A phenylalanine on a β-strand is the landmark of this site on 6-carboxyhexanoate--CoA ligase from Aquificota. It offers a binder both an aromatic ring to pack against and a stretch of backbone to pair with.

Target sequence: MLLDRQIKELKKINQEIKKAGYNITPIIVGKFALTIYTQGMYPSNMISLLFPDIPLLEKVLKNLGFEKMGDFFVKEDIVVEVSKNFELITEGVFNQIEADGEIINVISLEDLLIDMMKQCVEGDETVCDLIKMLIKSYYSALDFHSIFRKAKDKRAVKKFREFQKSLYN

Starting minibinder, 63 residues: MKKFSNTIDVGGIRLKRVNIIDVLIEALESIKSDSDSDSDSEETIKKSKKLKKFMLKFLKILQ

That landmark is target Phe94. The binder's second strand pairs with it and with target Gln96, while two binder helices cover the neighbouring surface. All structures and binding outcomes here are computed predictions, not measurements. Each variant changes the running best, initially the starting binder.

## Variant 1: positions 13, 20, 30

Together, p.Ile13Lys, p.Ile20Leu and p.Ser30Lys appear detrimental to predicted binding, and no reliable pose emerges. Binder Ile13 had rested on target Gln39 and Ile97, Ile20 on target Ile27, Gly92 and Phe94, and Ser30 on target Asn23. A charge beside Ile97 may be costly, but the three effects cannot be separated.

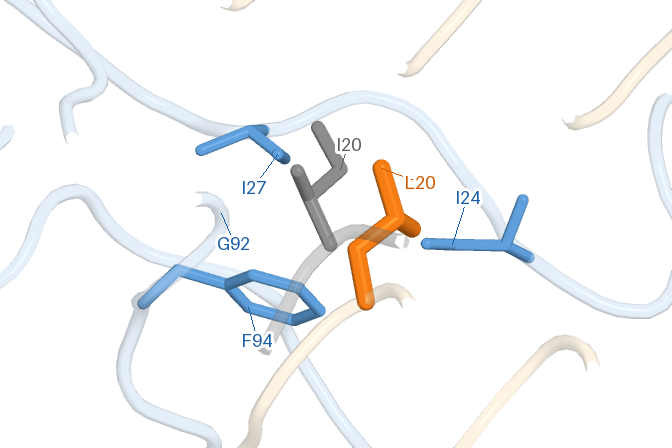
The p.Ile20Leu change near target Ile27, Gly92 and Phe94, with the old side chain gray, the new one orange and target residues blue. These views use one predicted model apiece and draw its polar contacts as dashes; the discussion ignores those that don't recur across predictions.

## Variant 2: position 50

The predicted affinity conferred by p.Lys50Asn far exceeds that of the running best. In the second helix, binder Lys50 formed a salt bridge with target Asp53. Asparagine instead hydrogen-bonds to target Tyr22 and Asp53 and packs against Pro52. A neutral polar group probably fits here better than a long, flexible cation. The change is carried forward.

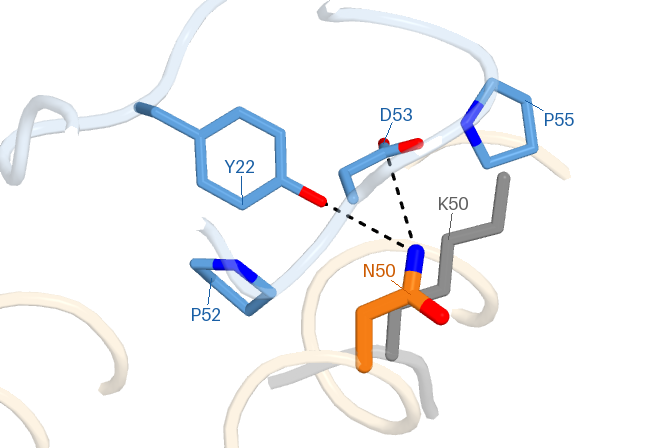
The p.Lys50Asn change with target Tyr22, Pro52 and Asp53.

## Variant 3: positions 13, 15, 26

The variant combining p.Ile13Pro, p.Leu15Phe and p.Glu26Leu is modelled to bind on par with the running best. Binder Pro13 adds target Tyr37 and Phe15 adds target Asn95 and Ala141, while Leu26 finds no stable partner. Binder Ile8 and Val10 lose their packing, perhaps cancelling the gains. Nothing is kept.

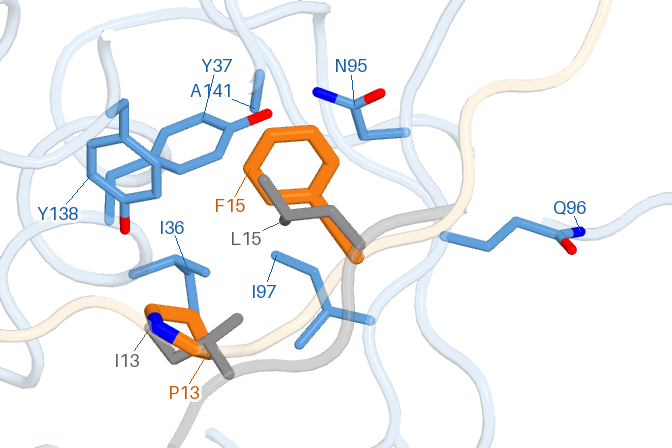
The p.Leu15Phe and p.Ile13Pro changes with target Tyr37, Asn95, Ile97 and Tyr138.

## Variant 4: positions 4, 17, 54

Adding p.Phe4Leu, p.Arg17His and p.Phe54Lys should make binding weaker. Binder Leu4 loses hold of target Ala141 and Leu142, and His17 trades salt bridges with target Glu91 and Glu110 for a hydrogen bond to Asn95. Binder Lys54 leaves the hydrophobic patch of target Leu50, Phe51, Pro52 and Phe86 for Tyr22, and the pose shifts. Any of these losses could matter.

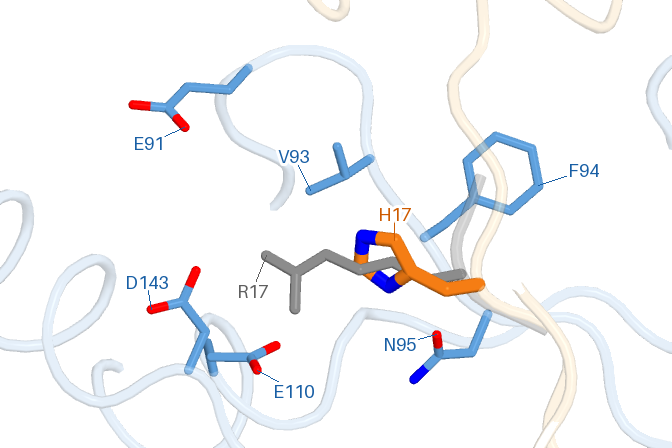
The p.Arg17His change with target Glu91, Asn95 and Glu110.

## Variant 5: positions 16, 18, 50

In the model, p.Lys16Ser, p.Val18Tyr and p.Asn50Glu appear severely detrimental, leaving no credible complex. Binder Lys16 and Val18 had paired with the backbone of target Gln96 and Phe94. Tyrosine might crowd that pairing, and glutamate might repel target Asp53.

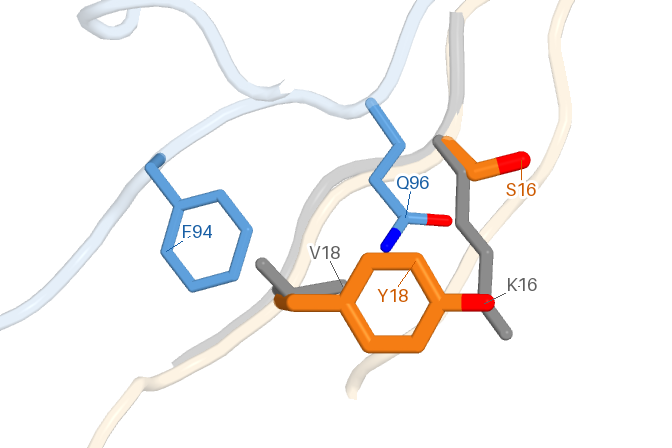
The p.Val18Tyr and p.Lys16Ser changes with target Phe94 and Gln96.

## Variant 6: positions 26, 50

With p.Glu26Asp and p.Asn50His, computed affinity exceeds that of the running best. Binder Glu26 only grazed target Asn23, whereas the shorter aspartate hydrogen-bonds to it. Binder His50 lies against target Pro52 and Asp53, without asparagine's bond to Tyr22. Either change could be responsible, and both are carried forward.

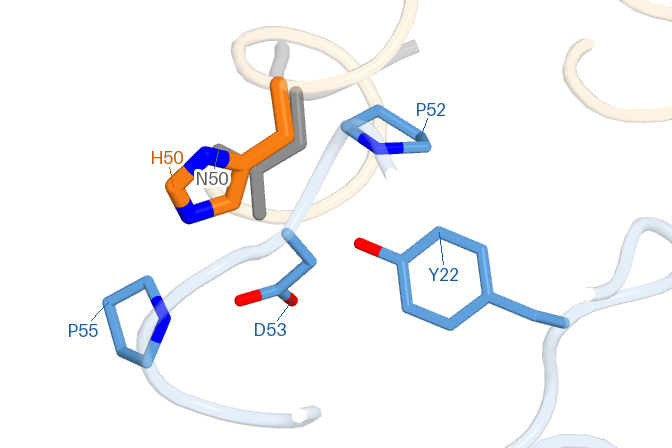
The p.Asn50His change with target Tyr22, Pro52 and Asp53.

## Variant 7: positions 1, 11, 58

For p.Met1His, p.Gly11Asn and p.Phe58Ile together, predicted binding is stronger than that of the running best. Binder loop residue Asn11 keeps glycine's backbone bond to target Gln39, adds one to the Ser137 backbone, and packs against Ser137 and Tyr138. Binder Ile58 retains target Ile89 but gives up Phe86, and position 1 stays unengaged. The new amide is a plausible, unproven source of the gain. All three are kept.

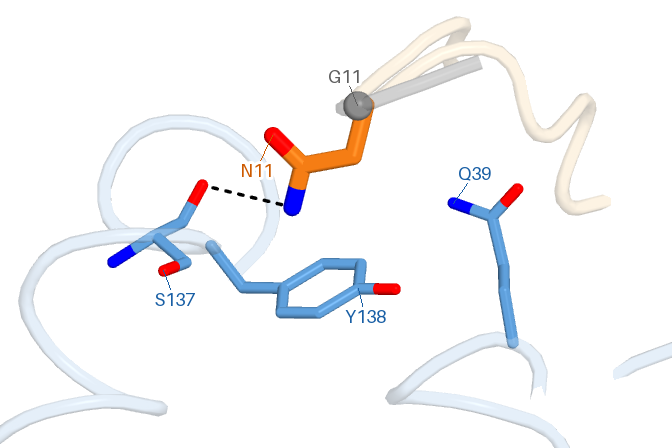
The p.Gly11Asn change with target Gln39, Ser137 and Tyr138.

## Variant 8: positions 8, 16, 23

Introducing p.Ile8Leu, p.Lys16Gln and p.Val23Leu is expected to weaken binding. Yet binder Leu8 still meets target Ala141, Gln16 still pairs with target Gln96, and Leu23 still touches target Ile24 and Phe94. The contacts do not explain the decline.

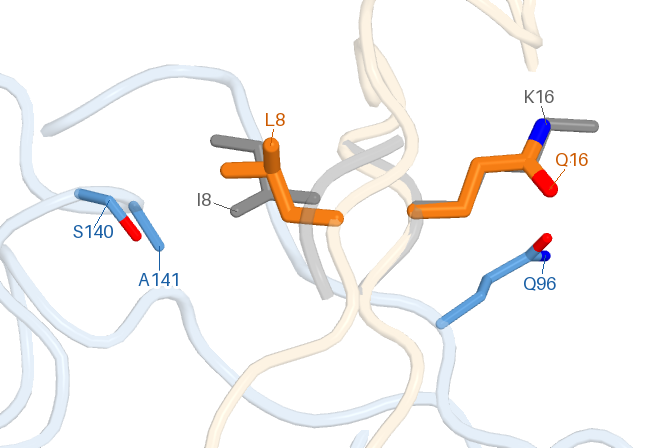
The p.Lys16Gln and p.Ile8Leu changes with target Gln96 and Ala141.

## Variant 9: positions 13, 20

The pair p.Ile13Leu and p.Ile20Val appears inconsequential for predicted binding. Binder Leu13 adds target Tyr37. Binder Val20 exchanges target Ile27 for Val93 while keeping its backbone bond to Gly92. Both positions seem to tolerate these similar hydrophobic shapes, and the running best stands.

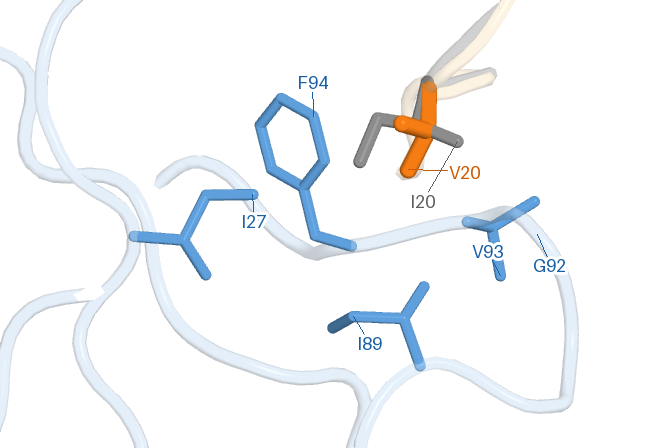
The p.Ile20Val change with target Ile27, Gly92, Val93 and Phe94.

## Variant 10: positions 2, 15, 57

The modelled affinity conferred by p.Lys2Leu, p.Leu15Ile and p.Lys57Ile roughly equals that of the running best. Binder position 2 stays unengaged, and Ile15 adds target Asn95 to Ile97 and Tyr138. Binder Ile57 touches target Phe86 as lysine did, suggesting that this contact needs no charge. None is retained.

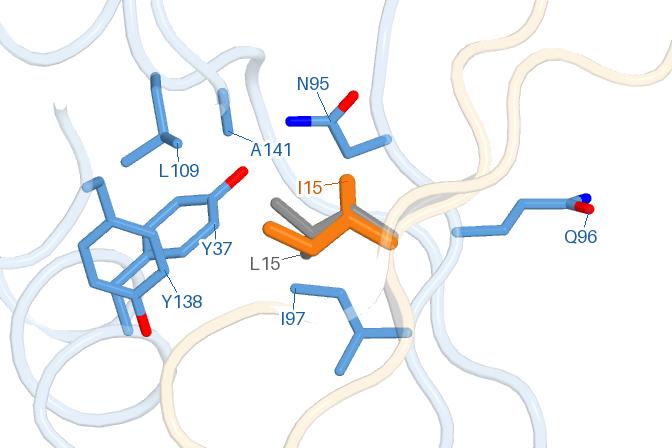
The p.Leu15Ile change with target Asn95, Ile97 and Tyr138.

## Variant 11: position 10

The p.Val10Thr variant is predicted to bind on par with the running best. Threonine has valine's branched shape and rests on the same target Tyr138, apparently gaining nothing from its hydroxyl. Valine stays.

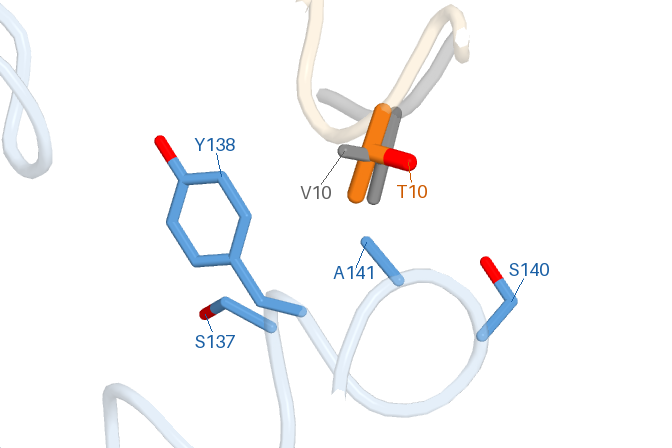
The p.Val10Thr change with target Ser137 and Tyr138.

## Variant 12: position 19

Adding p.Asn19Ser should make binding no different. Both side chains merely brush target Gly92 and Val93, with serine also skimming Phe94, so little seems to be at stake. Asparagine stays.

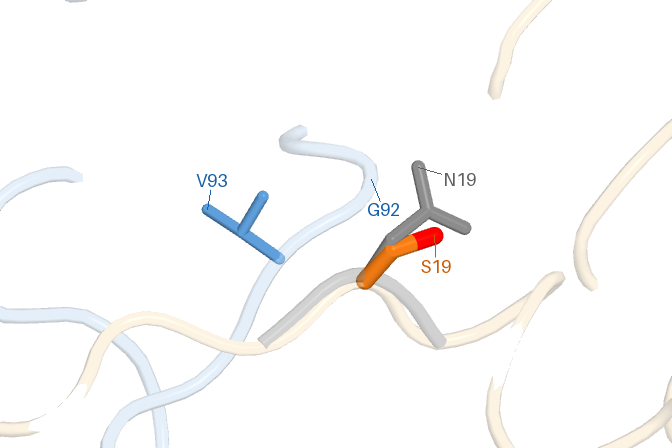
The p.Asn19Ser change with target Gly92 and Val93.

## Variant 13: positions 18, 47

Combined, p.Val18Pro and p.Lys47Phe appear highly detrimental to predicted binding, and the model cannot place the binder reliably. Proline lacks a backbone NH, which could break binder Val18's pairing with target Phe94. Phenylalanine cannot reproduce binder Lys47's hydrogen bond to the backbone of target Ala20. Either might be enough.

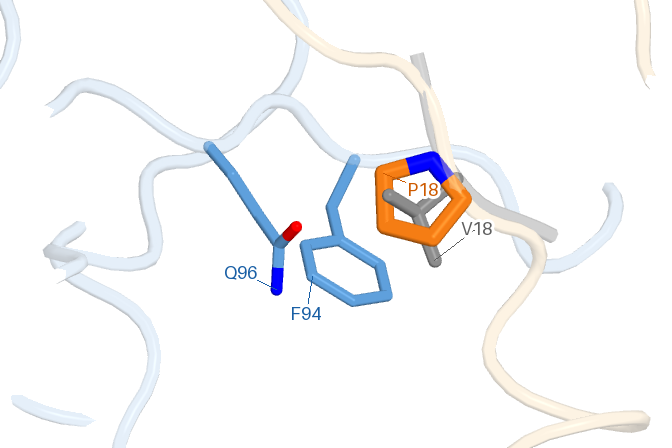
The p.Val18Pro change with target Phe94 and Gln96.

## Variant 14: positions 16, 20, 57

With p.Lys16His, p.Ile20Val and p.Lys57Ile, expected affinity about equals that of the running best. Binder His16 preserves the backbone pairing with target Gln96 and also packs against it. Binder Val20 and Ile57 behave as before, while the second helix sheds some packing. The changes are set aside.

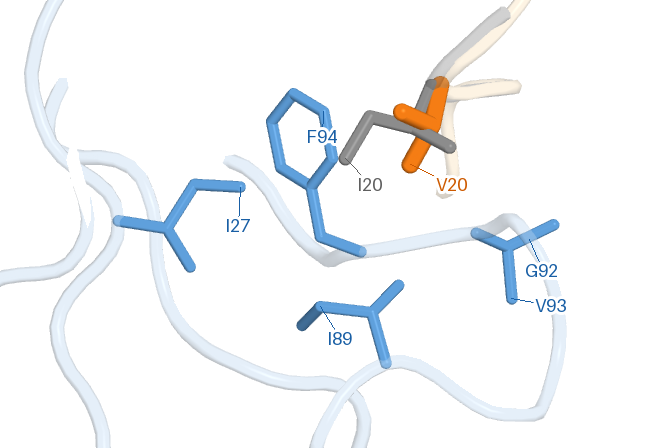
The p.Ile20Val change beside target Gly92, Val93 and Phe94.

## Variant 15: positions 20, 54

For the p.Ile20Val and p.Phe54Met variant, computed binding is weaker than that of the running best. Binder Val20 again loses target Ile27. Binder Met54 keeps target Pro52 and Phe86 but misses Leu50 and Phe51. Because Val20 was tolerated in other combinations, suspicion falls on losing the broad aromatic ring.

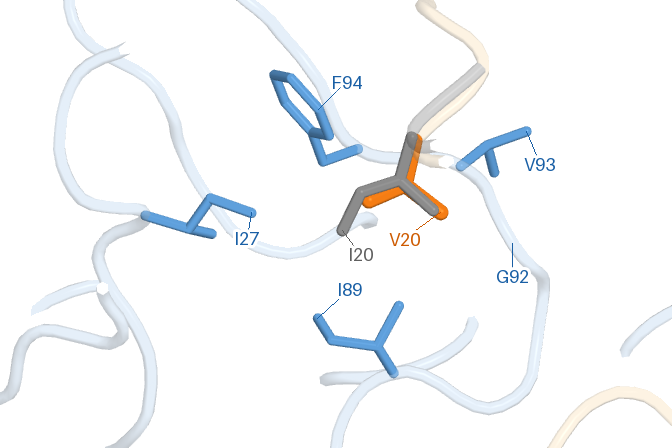
The p.Ile20Val change near target Ile27, Gly92 and Phe94.

## Variant 16: positions 15, 54

Adding p.Leu15Asp and p.Phe54Lys should make binding far weaker, and no dependable pose is found. Binder Leu15 had packed on target Ile97 and Tyr138, and Phe54 on the patch around target Phe51. Both changes put charges on nonpolar surfaces, where shedding water is probably expensive.

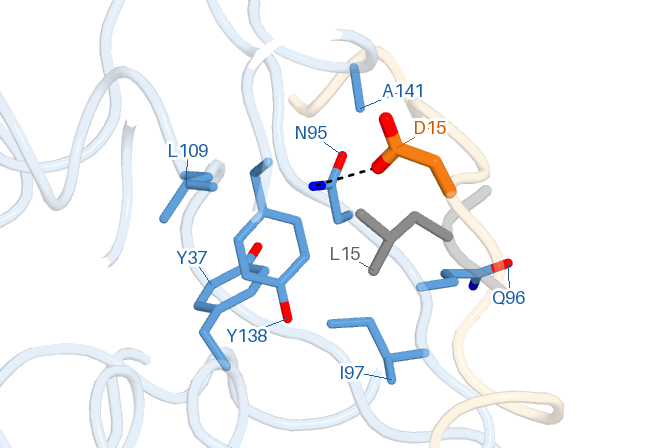
The p.Leu15Asp change with target Ile97 and Tyr138.

## Variant 17: position 50

The p.His50Tyr change appears inconsequential for predicted binding. In the running best, binder His50 packs on target Pro52, Asp53 and Pro55 and hydrogen-bonds to Asp53. Tyrosine keeps the packing without the bond, suggesting that either ring serves. Histidine stays.

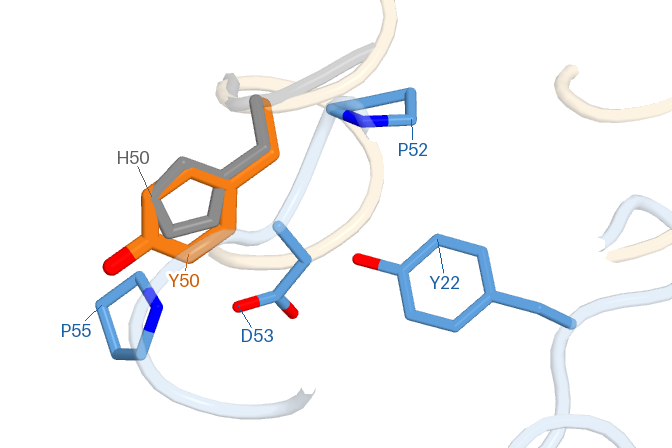
The p.His50Tyr change with target Pro52, Asp53 and Pro55.

## Variant 18: position 61

The predicted affinity conferred by p.Ile61Trp is about equal to that of the running best. Tryptophan keeps isoleucine's contacts with target Phe86 and Thr90, reaches Glu87, and hydrogen-bonds to the Glu87 and Ile89 backbone. Binder Phe54 loses target Phe51, which may offset these additions. The change is not kept.

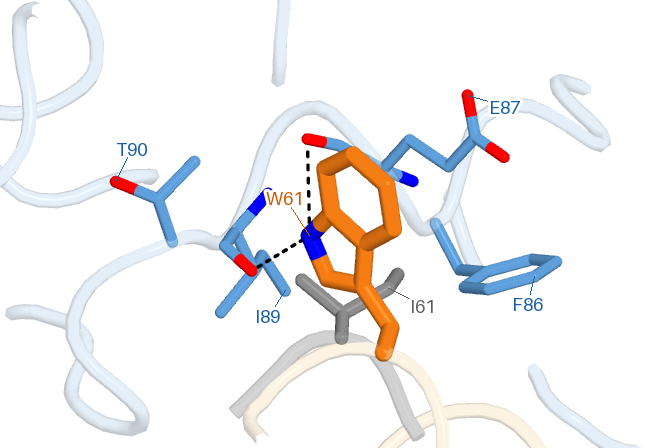
The p.Ile61Trp change with target Phe86, Glu87, Ile89 and Thr90.

## What the target wants

Variant 7 is the overall best, carrying p.Met1His, p.Gly11Asn, p.Glu26Asp, p.Lys50His and p.Phe58Ile. It is predicted to bind far better than the starting design, with a confidently modelled interface.

Final sequence: HKKFSNTIDVNGIRLKRVNIIDVLIDALESIKSDSDSDSDSEETIKKSKHLKKFMLKILKILQ

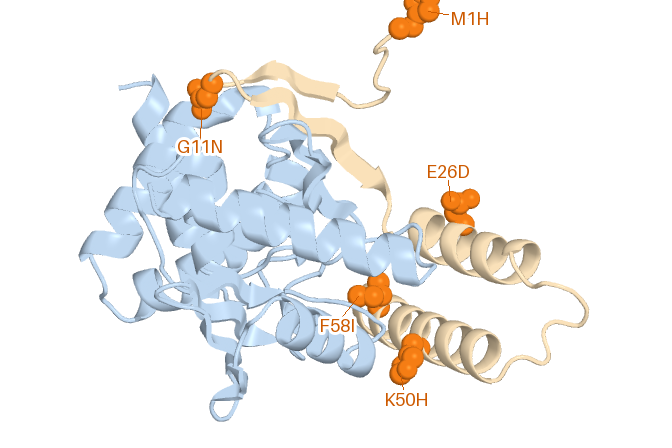
The final complex, with the target pale blue, the binder pale orange and side chains that differ from the start as orange spheres.

The predictions favor intact backbone bonds from binder positions 16, 18 and 20 to target Gln96, Phe94 and Gly92, with valine at 18. They favor hydrophobic side chains at binder 13 and 15 over target Ile97, isoleucine or valine at 20, and phenylalanine at 54 against target Phe51 and Phe86.

Around that core, the favored binder has Arg17 facing target Glu110, Lys47 reaching target Ala20, and a neutral polar residue or ring at 50 beside target Pro52 and Asp53. Short hydrogen-bonding side chains at 11 and 26 accompany predicted gains.

The predictions disfavor charges at binder 13, 15 and 54, glutamate at 50, and proline or tyrosine at 18, although each was tested only alongside other changes.